Designing a nanobody against a thioredoxin domain-containing protein

The target is a thioredoxin domain-containing protein from Chloroflexota bacteria, possibly a single domain of a larger protein.

Target sequence: MSRKEMKWQGIIIGFAIITLAWIAYTTSYFAKPQPKTGIAPQKGFFAPDFTLTTLTGETISLSDYYGKAVVLNIWASWCKPCQSEMPAIQEMFERYEFEDVVILAVNATSKDSLGNVQEFIEDYQLTFPVPLDIQGNVSSIYQVNALPTTFFIDSQGLIQEIVIGGPMAEALLDTRIQNLLD

The binder is a nanobody, numbered sequentially along its chain rather than by an antibody scheme.

Starting sequence: QVQLVETGGGLVQTGGSLRLSCKASGRTSGILAMGWFRQAPGKERDFVAKIIWSNGKTTYADSVKGRFTISRDNASNMVYLLMNNLKPEDTAVYYCAASAYTITGTRLNLNTVYWGQGTQVTVSS

Co-folded model of the target and the binder:
């Protein structure tokens, strides 16, 4: 090999190394977070289980829906951003009726009243089930300090996204739900 | 349990009309929506139309908009699909579907989907 050919080979090898390092860096930088082990109300953890009674008197547990995506929304009837997003939540409930998606619109009943909840459901013509957090236990376990707060839980029970506050736009809700079904 | 029985399928010429019927029986009190899907030979089951039980809102696949009409009879738990201006591409087995809550003991079971056995629709050219 000539000295000129060895110089060009060195330059090409150098660019190849830089290119591979850049690919490795960007691949690592954009890699999906590894699932964390354990149960916690945070992205990447298994959602804490709970059992509540619905407004109509039936019992429901989060663990009943293992194998399905779950949208867990914590709300109150007096909460203005909660009120503003309820039409979008109802639309998602109707849109995903034949999909493996469950909407659990948990009312923060410890900070609300059954009469107000019933009136709100009727006024907004909501048809999804409403589990009642009468004791505030679900709000406490999920560390909910603002309303509304929404947890997007995949079919394996992992929290994939958390939206604190509202109102959530219909497009955001739909995108989050589609990502759970992927 | 919800049982769904489809009727009204058959052979019809291009441009013809057909009305499918679906009767829901059993534990129908928890029905949230009913609809129609279809499956052509060698293809996956495709959405056709649905009706939301609480508000009567209808949704159609783009391929059937303006030609098909879904409706229900509130008194009889019947759902209908009126198919007008039929095309050979509409040839398929048509399935009635219902999305429902069910109650087992005191527990609420969400998002249960029930299917009928299907009825054949054949549109000849």
């Amino acid at each position: 090999m000539s000295r000129k050919e060895m110089k060009w080979q060195g330059i090409i090898i150098g660019f190849a190394i830089i290119t591979l390092a850049w690919i490795a860096y960007t691949t690592s930088y954009f890699a999906k977070p590894q699932p964390k082990t354990g149960i916690a109300p945070q992205k990447g953890f298994f959602a804490p289980d709970f059992t509540l009674t619905t407004l109509t008197g039936e019992t429901i547990s989060l663990s009943d829906y293992y194998g399905k995506a779950v949208v867990l929304n914590i709300w109150a009837s007096w909460c203005k951003p909660c009120q503003s997003e309820m039409p979008a939540i109802q639309e998602m409930f109707e849109r995903y009726e034949f999909e493996d998606v469950v909407i659990l619109a948990v009312n923060a009943t410890s900070k609300d009243s059954l009469g107000n909840v019933q009136e709100f459901i009727e006024d907004y013509q909501l048809t999804f089930p409403v589990p009642l957090d009468i004791q505030g236990n679900v709000s406490s376990i999920y560390q909910v300090n603002a309303l509304p707060t929404t947890f997007f839980i995949d079919s394996q029970g992992l929290i994939q996204e958390i939206v604190i506050g509202g109102p959530m736009a219909e497009a955001l809700l739909d995108t989050r739900i589609q990502n759970l079904l992927d | 349990q919800v049982q769904l029985v489809e009727t009204g399928g058959g052979l019809v010429q291009t441009g013809g009309s057909l009305r499918l019927s679906c009767k829901a029986s059993g534990r129908t009190s928890g029905i949230l929506a009913m609809g129609w899907f279809r499956q052509a030979p060698g293809k996956e089951r495709d959405f056709v139309a649905k009706i939301i039980w609480s508000n009567g809102k209808t949704t159609y696949a783009d391929s059937v908009k303006g030609r098909f009409t879904i409706s229900r009879d509130n008194a009889s738990n019947m759902v209908y699909l009126l198919m007008n201006n039929l095309k050979p591409e509409d040839t398929a087995v048509y399935y009635c579907a219902a999305s429902a809550y069910t109650i087992t003991g005191t527990r609420l079971n969400l998002n249960t989907v029930y299917w009928g056995q299907g009825t054949q629709v054949t549109v000849s050219s």

The site on the target includes a strand from E58 to S61, nearby D64, Y65, K68, V102 and P129, and an acidic helix and loop carrying E91, E94, E97 and F98. All structures and binding effects here are model predictions, and experiments might disagree. Replacements are always in the binder, and the starting design is the first lead.

The first mutant combines G35V and T106I. Binder G35 grazes target F98, while T106, in CDR3, hydrogen-bonds through its backbone to target T59. This mutant is predicted to bind far less strongly than the current lead. It has no reliable docked structure. Valine may crowd a space suited to glycine, or isoleucine may disturb the strand pairing.

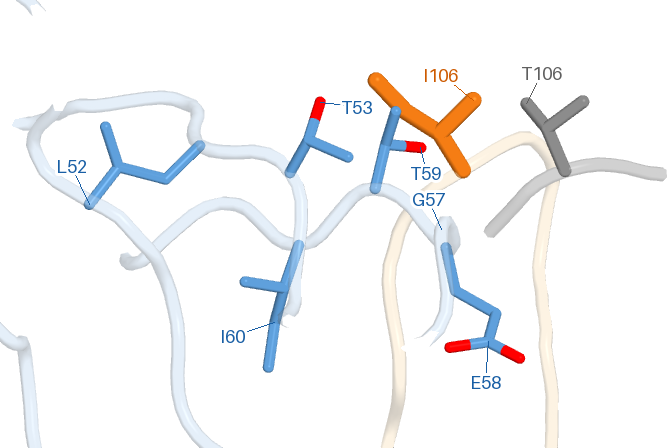
T106I overlaid on the lead's pose near target E58, T59 and I60, with the old side chain gray, the new one orange and target residues blue. Throughout, dashed lines are the polar contacts of just the one model drawn; the text goes by what most predictions agree on, which may be fewer bonds.

Next come N55S and L108E. Binder N55 hydrogen-bonds to target E94, and L108 rests against target E58 while its backbone bonds to T59 and Y65. Relative to the current lead, predicted binding deteriorates sharply. The mutant cannot be placed with confidence. Glutamate beside target E58 could be repelled, though the shorter serine may also contribute.

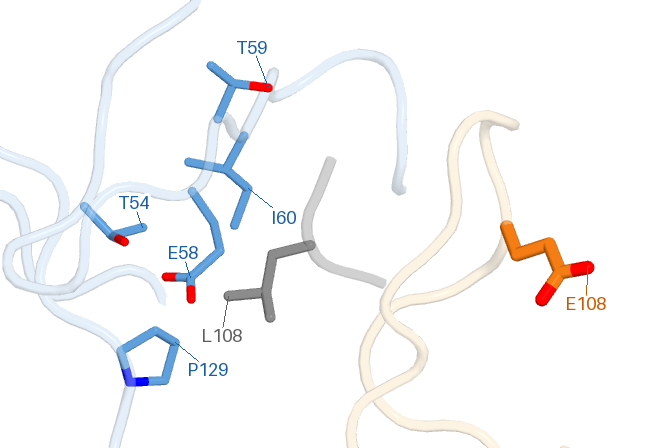
L108E overlaid on the lead's pose near target E58, I60 and P129.

R107S and N111F both alter CDR3. Binder R107 hydrogen-bonds to target S61 and forms a salt bridge with D64, while N111 bonds to target K68 and V101 and touches V102. Together the replacements greatly decrease predicted affinity. No dependable pose emerges. Serine cannot make the salt bridge and phenylalanine has no hydrogen-bonding side chain, so either could be responsible.

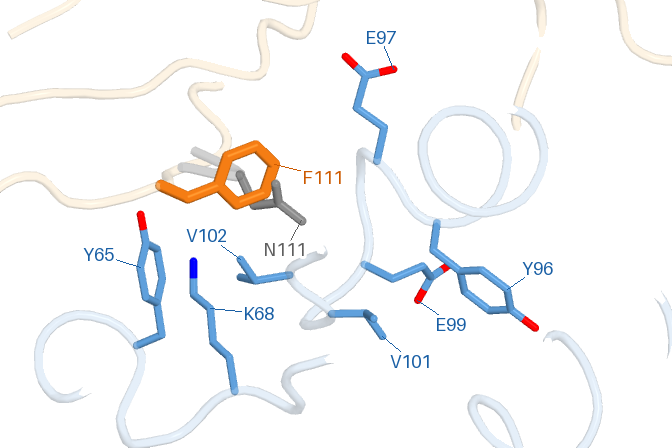
N111F among target Y65, K68, V101 and V102.

L110R changes a leucine that nestles among target I60, Y65, V102 and P129. The mutant is expected to bind much more weakly than the current lead. Arginine lies against target Y65 and K68 and bonds to the backbone of Y66, but leaves the other hydrophobic partners behind. Binder T106, L108 and N111 also lose hydrogen bonds. A charged side chain probably fits this greasy patch poorly and pulls the loop out of place.

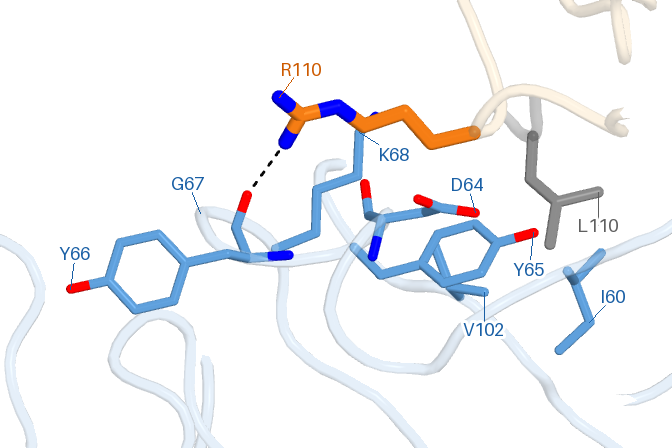
L110R near target Y65, Y66 and K68.

N55G and K57I change CDR2, where N55 hydrogen-bonds to target E94 and K57 forms salt bridges with target E91 and E94. Computed binding falls far below that of the current lead. The docking is uncertain, plausibly because neither new residue offers these glutamates a polar side chain.

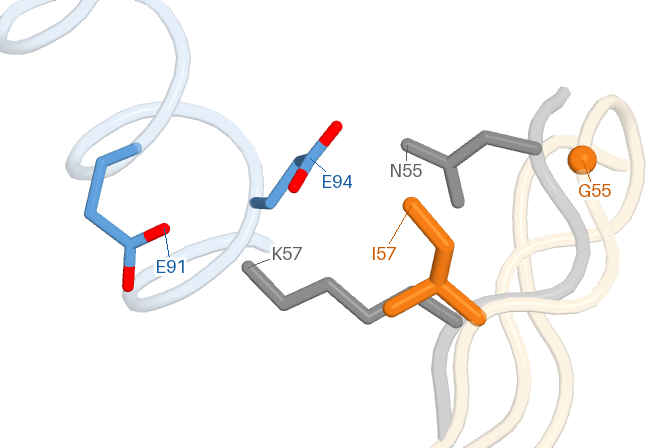
K57I and N55G beside target E91 and E94.

T106H and L108K replace the two residues whose backbones pair with target T59, with L108 also touching target E58. The changes reduce predicted affinity severely. The model finds no convincing arrangement. Lysine might seem a good partner for E58, but it could sacrifice hydrophobic packing, and the histidine may carry its own cost.

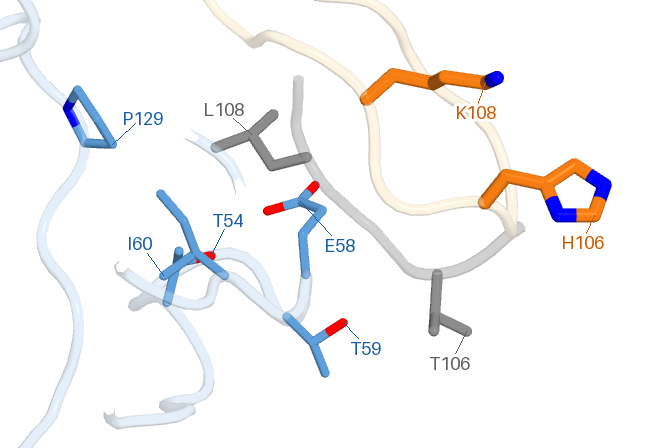
L108K and T106H overlaid on the lead's pose near target E58, T59 and I60.

I52R replaces a CDR2 isoleucine that leans on target E94. This mutant is predicted to bind more strongly, and it becomes the current lead. Arginine keeps that packing and adds salt bridges to target E94 and E97. Binder K50 also gains a salt bridge to E97, while binder L32 loses contact with it. A long, positive side chain apparently suits these carboxylates better than a purely hydrophobic one.

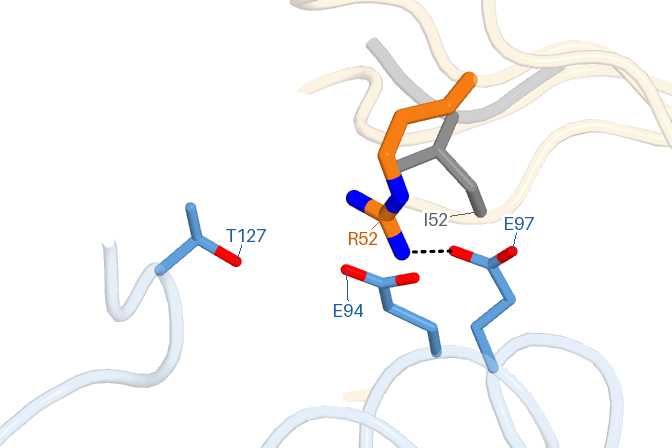
I52R with target E94 and E97.

With R52 in place, the next mutant carries G35N and L110F. Binder G35 just brushes target F98, and L110 sits against target Y65, V102 and P129. Predicted binding worsens greatly. No trustworthy pose is found. Phenylalanine is hydrophobic but may be the wrong shape here, and asparagine may not fit where glycine was.

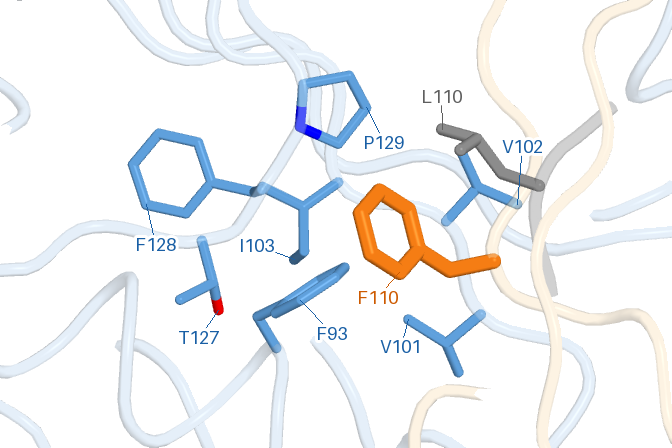
L110F overlaid on the lead's pose near target V102, F128 and P129.

R52K is paired with S99D. Binder R52 bridges target E94 and E97, while S99 bonds to the backbone of target E97 and touches both E97 and F98. The pair causes a large drop in predicted affinity. Its placement is unresolved. Aspartate brings negative charge to an acidic surface, and lysine may not span both glutamates as arginine does, but these effects cannot be separated.

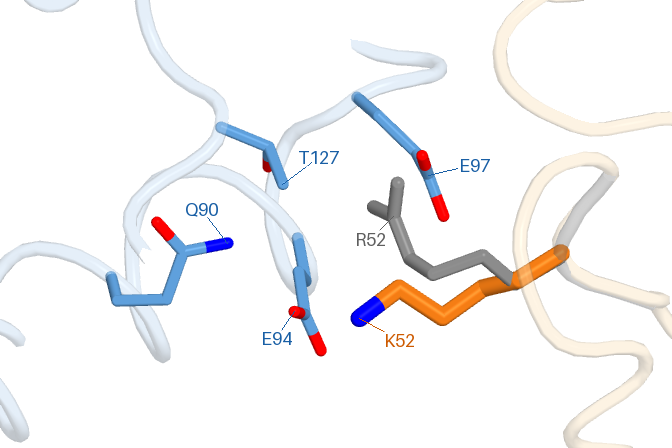
R52K overlaid on the lead's pose near target E94 and E97.

S99R alone changes the same serine beside target E97 and F98. The mutant is computed to bind far less strongly than the current lead. Arginine retains the serine's contacts, yet binder R52 loses its salt bridge to target E97, L110 loses target V102, and N111 loses a hydrogen bond to the backbone of target E99. The bulky side chain probably displaces its neighbors, so positive charge does not help everywhere on an acidic site.

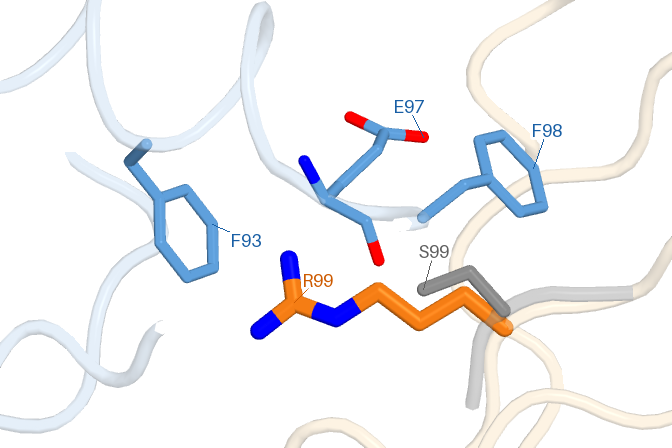
S99R beside target F93, E97 and F98.

K50E and L108N affect separate parts of the interface. Binder K50 bonds to the backbone of target E94, pairs with E97 and touches F98, while L108 now lies against target E58, I60 and P129. Modelled binding deteriorates steeply. There is no credible pose to inspect. Reversing the charge beside E97 and making a packing residue polar are both plausible causes.

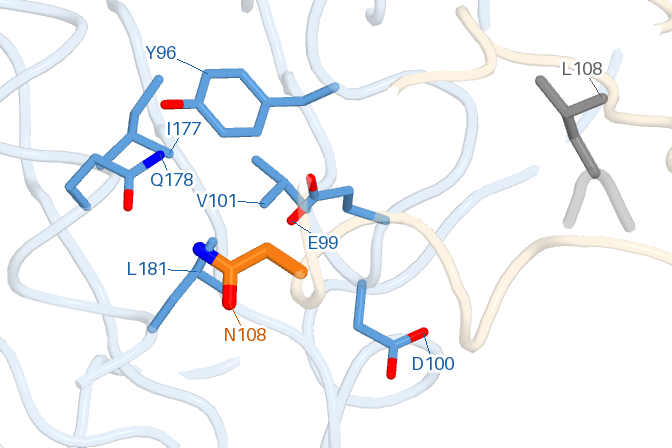
L108N overlaid on the lead's pose, with target Y96, E99, D100 and V101 drawn.

T106E replaces the threonine that hydrogen-bonds to target T59. The change decreases predicted affinity, though less drastically than the earlier losses. The backbone-to-backbone bond survives, but the other hydrogen bond to T59 disappears. Threonine may help hold the local geometry, even though the contacts run through its backbone.

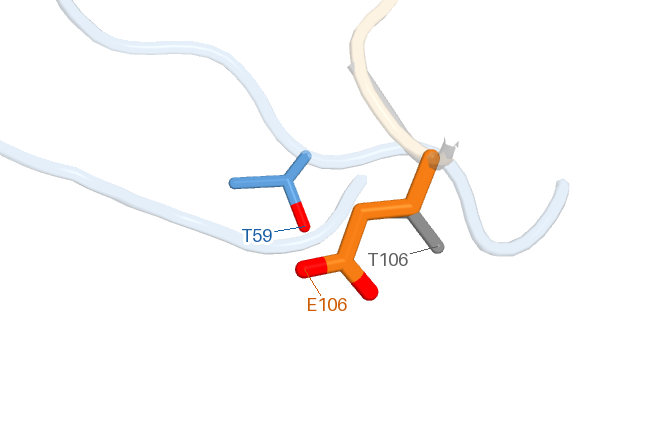
T106E next to target T59.

L108M and L110D replace both leucines around target P129, where L108 also touches target E58 and I60 and L110 touches Y65 and V102. This mutant is expected to bind far more weakly than the current lead. Methionine preserves the packing at 108 but loses the backbone bond to target Y65. Aspartate touches only target Y65 and K68, and binder I103, T106 and N111 lose contacts too. The aspartate is the likelier culprit, since arginine there also abandons the hydrophobic patch.

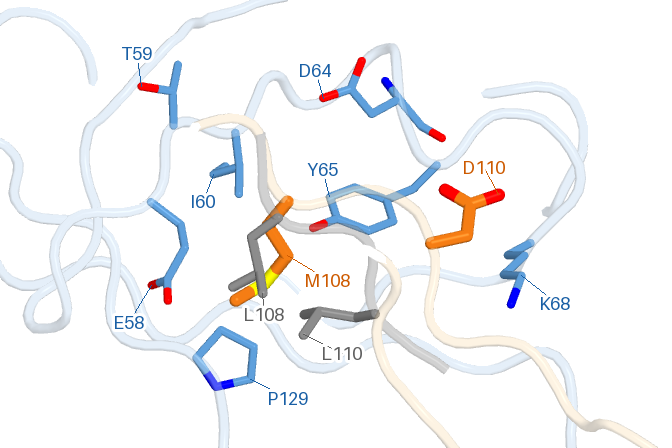
L108M and L110D near target I60, Y65, K68 and P129.

S99N and V113I change two residues that touch target F98, with S99 also contacting target E97. Predicted binding improves, and this mutant becomes the current lead. Both new residues keep their predecessors' contacts, and binder K50 gains packing against E97. Slightly larger side chains may fill the space around F98 without the crowding suspected for arginine at 99, although neither can be credited individually.

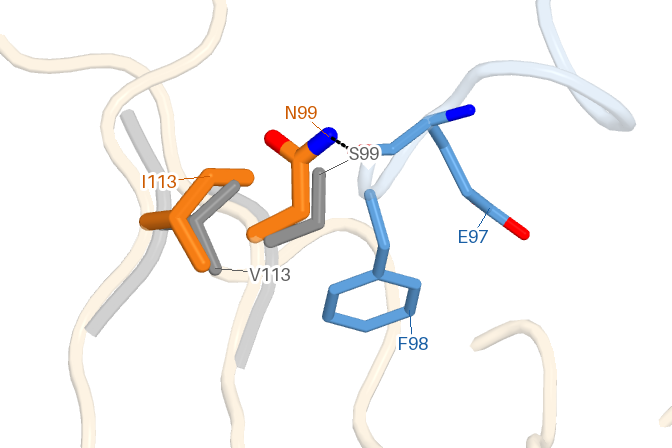
S99N and V113I around target E97 and F98.

Y101L and T102V alter CDR3 residues that have no persistent contact with the target. The pair increases predicted affinity and is carried into the current lead. L101 now reaches target P129, while V102 of the binder still makes no steady contact. Binder L32 gains target F93, and R107 loses some packing on target D64 but keeps its salt bridge. The added hydrophobic contacts may explain the gain, though the valine could help by shaping the loop.

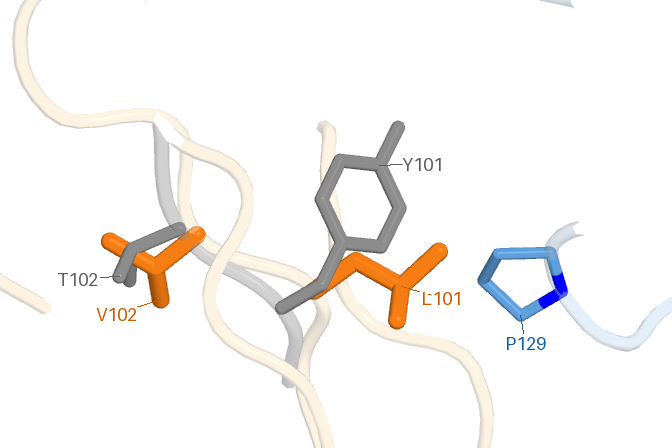
Y101L and T102V near target P129.

M34Y replaces a CDR1 methionine at the very edge of contact with target F98. The mutant is predicted to bind about as strongly as the current lead, which is retained. Tyrosine is just as marginal a partner for F98, suggesting that this side chain contributes little to the interface.

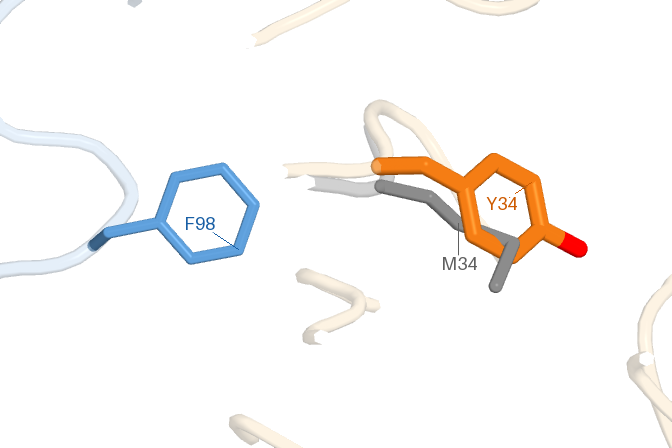
M34Y near target F98.

The best design overall carries I52R, S99N, Y101L, T102V and V113I. It is predicted to bind far better than the starting design, and its interface is modelled with confidence.

Final sequence: QVQLVETGGGLVQTGGSLRLSCKASGRTSGILAMGWFRQAPGKERDFVAKIRWSNGKTTYADSVKGRFTISRDNASNMVYLLMNNLKPEDTAVYYCAANALVITGTRLNLNTIYWGQGTQVTVSS

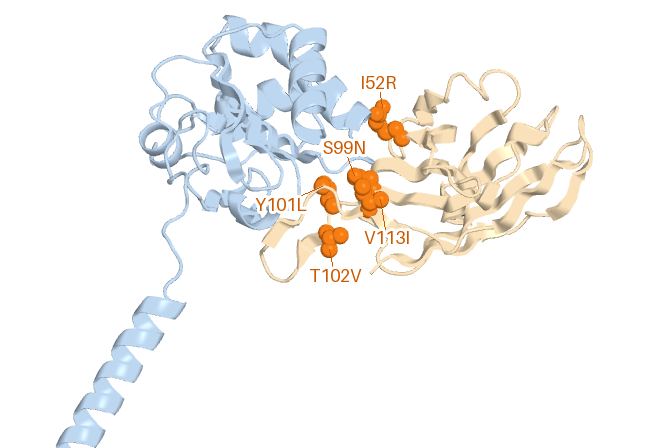
The final complex, with the target pale blue, the binder pale orange and the side chains that differ from the start as orange spheres.

For this target, the predictions favor positive side chains at binder positions 50, 52 and 57, facing target E94 and E97, with the clearest evidence for arginine at 52. Around target F98 they favor close packing from binder A33, F37, A97, N99 and I113. Along the target's strand and hydrophobic patch, they favor T106 and L108 pairing with target T59, and leucines at 101, 108 and 110 gathered around target P129. Binder R107 and N111 supply polar anchors, although they are tested only together.

The predictions argue against charge at binder position 110, arginine at 99 and glutamate at 106. With less certainty, because the evidence comes from double mutants, they also discourage enlarging G35, placing polar residues at 108, and putting acidic residues at 50 or 99 beside the target's glutamates.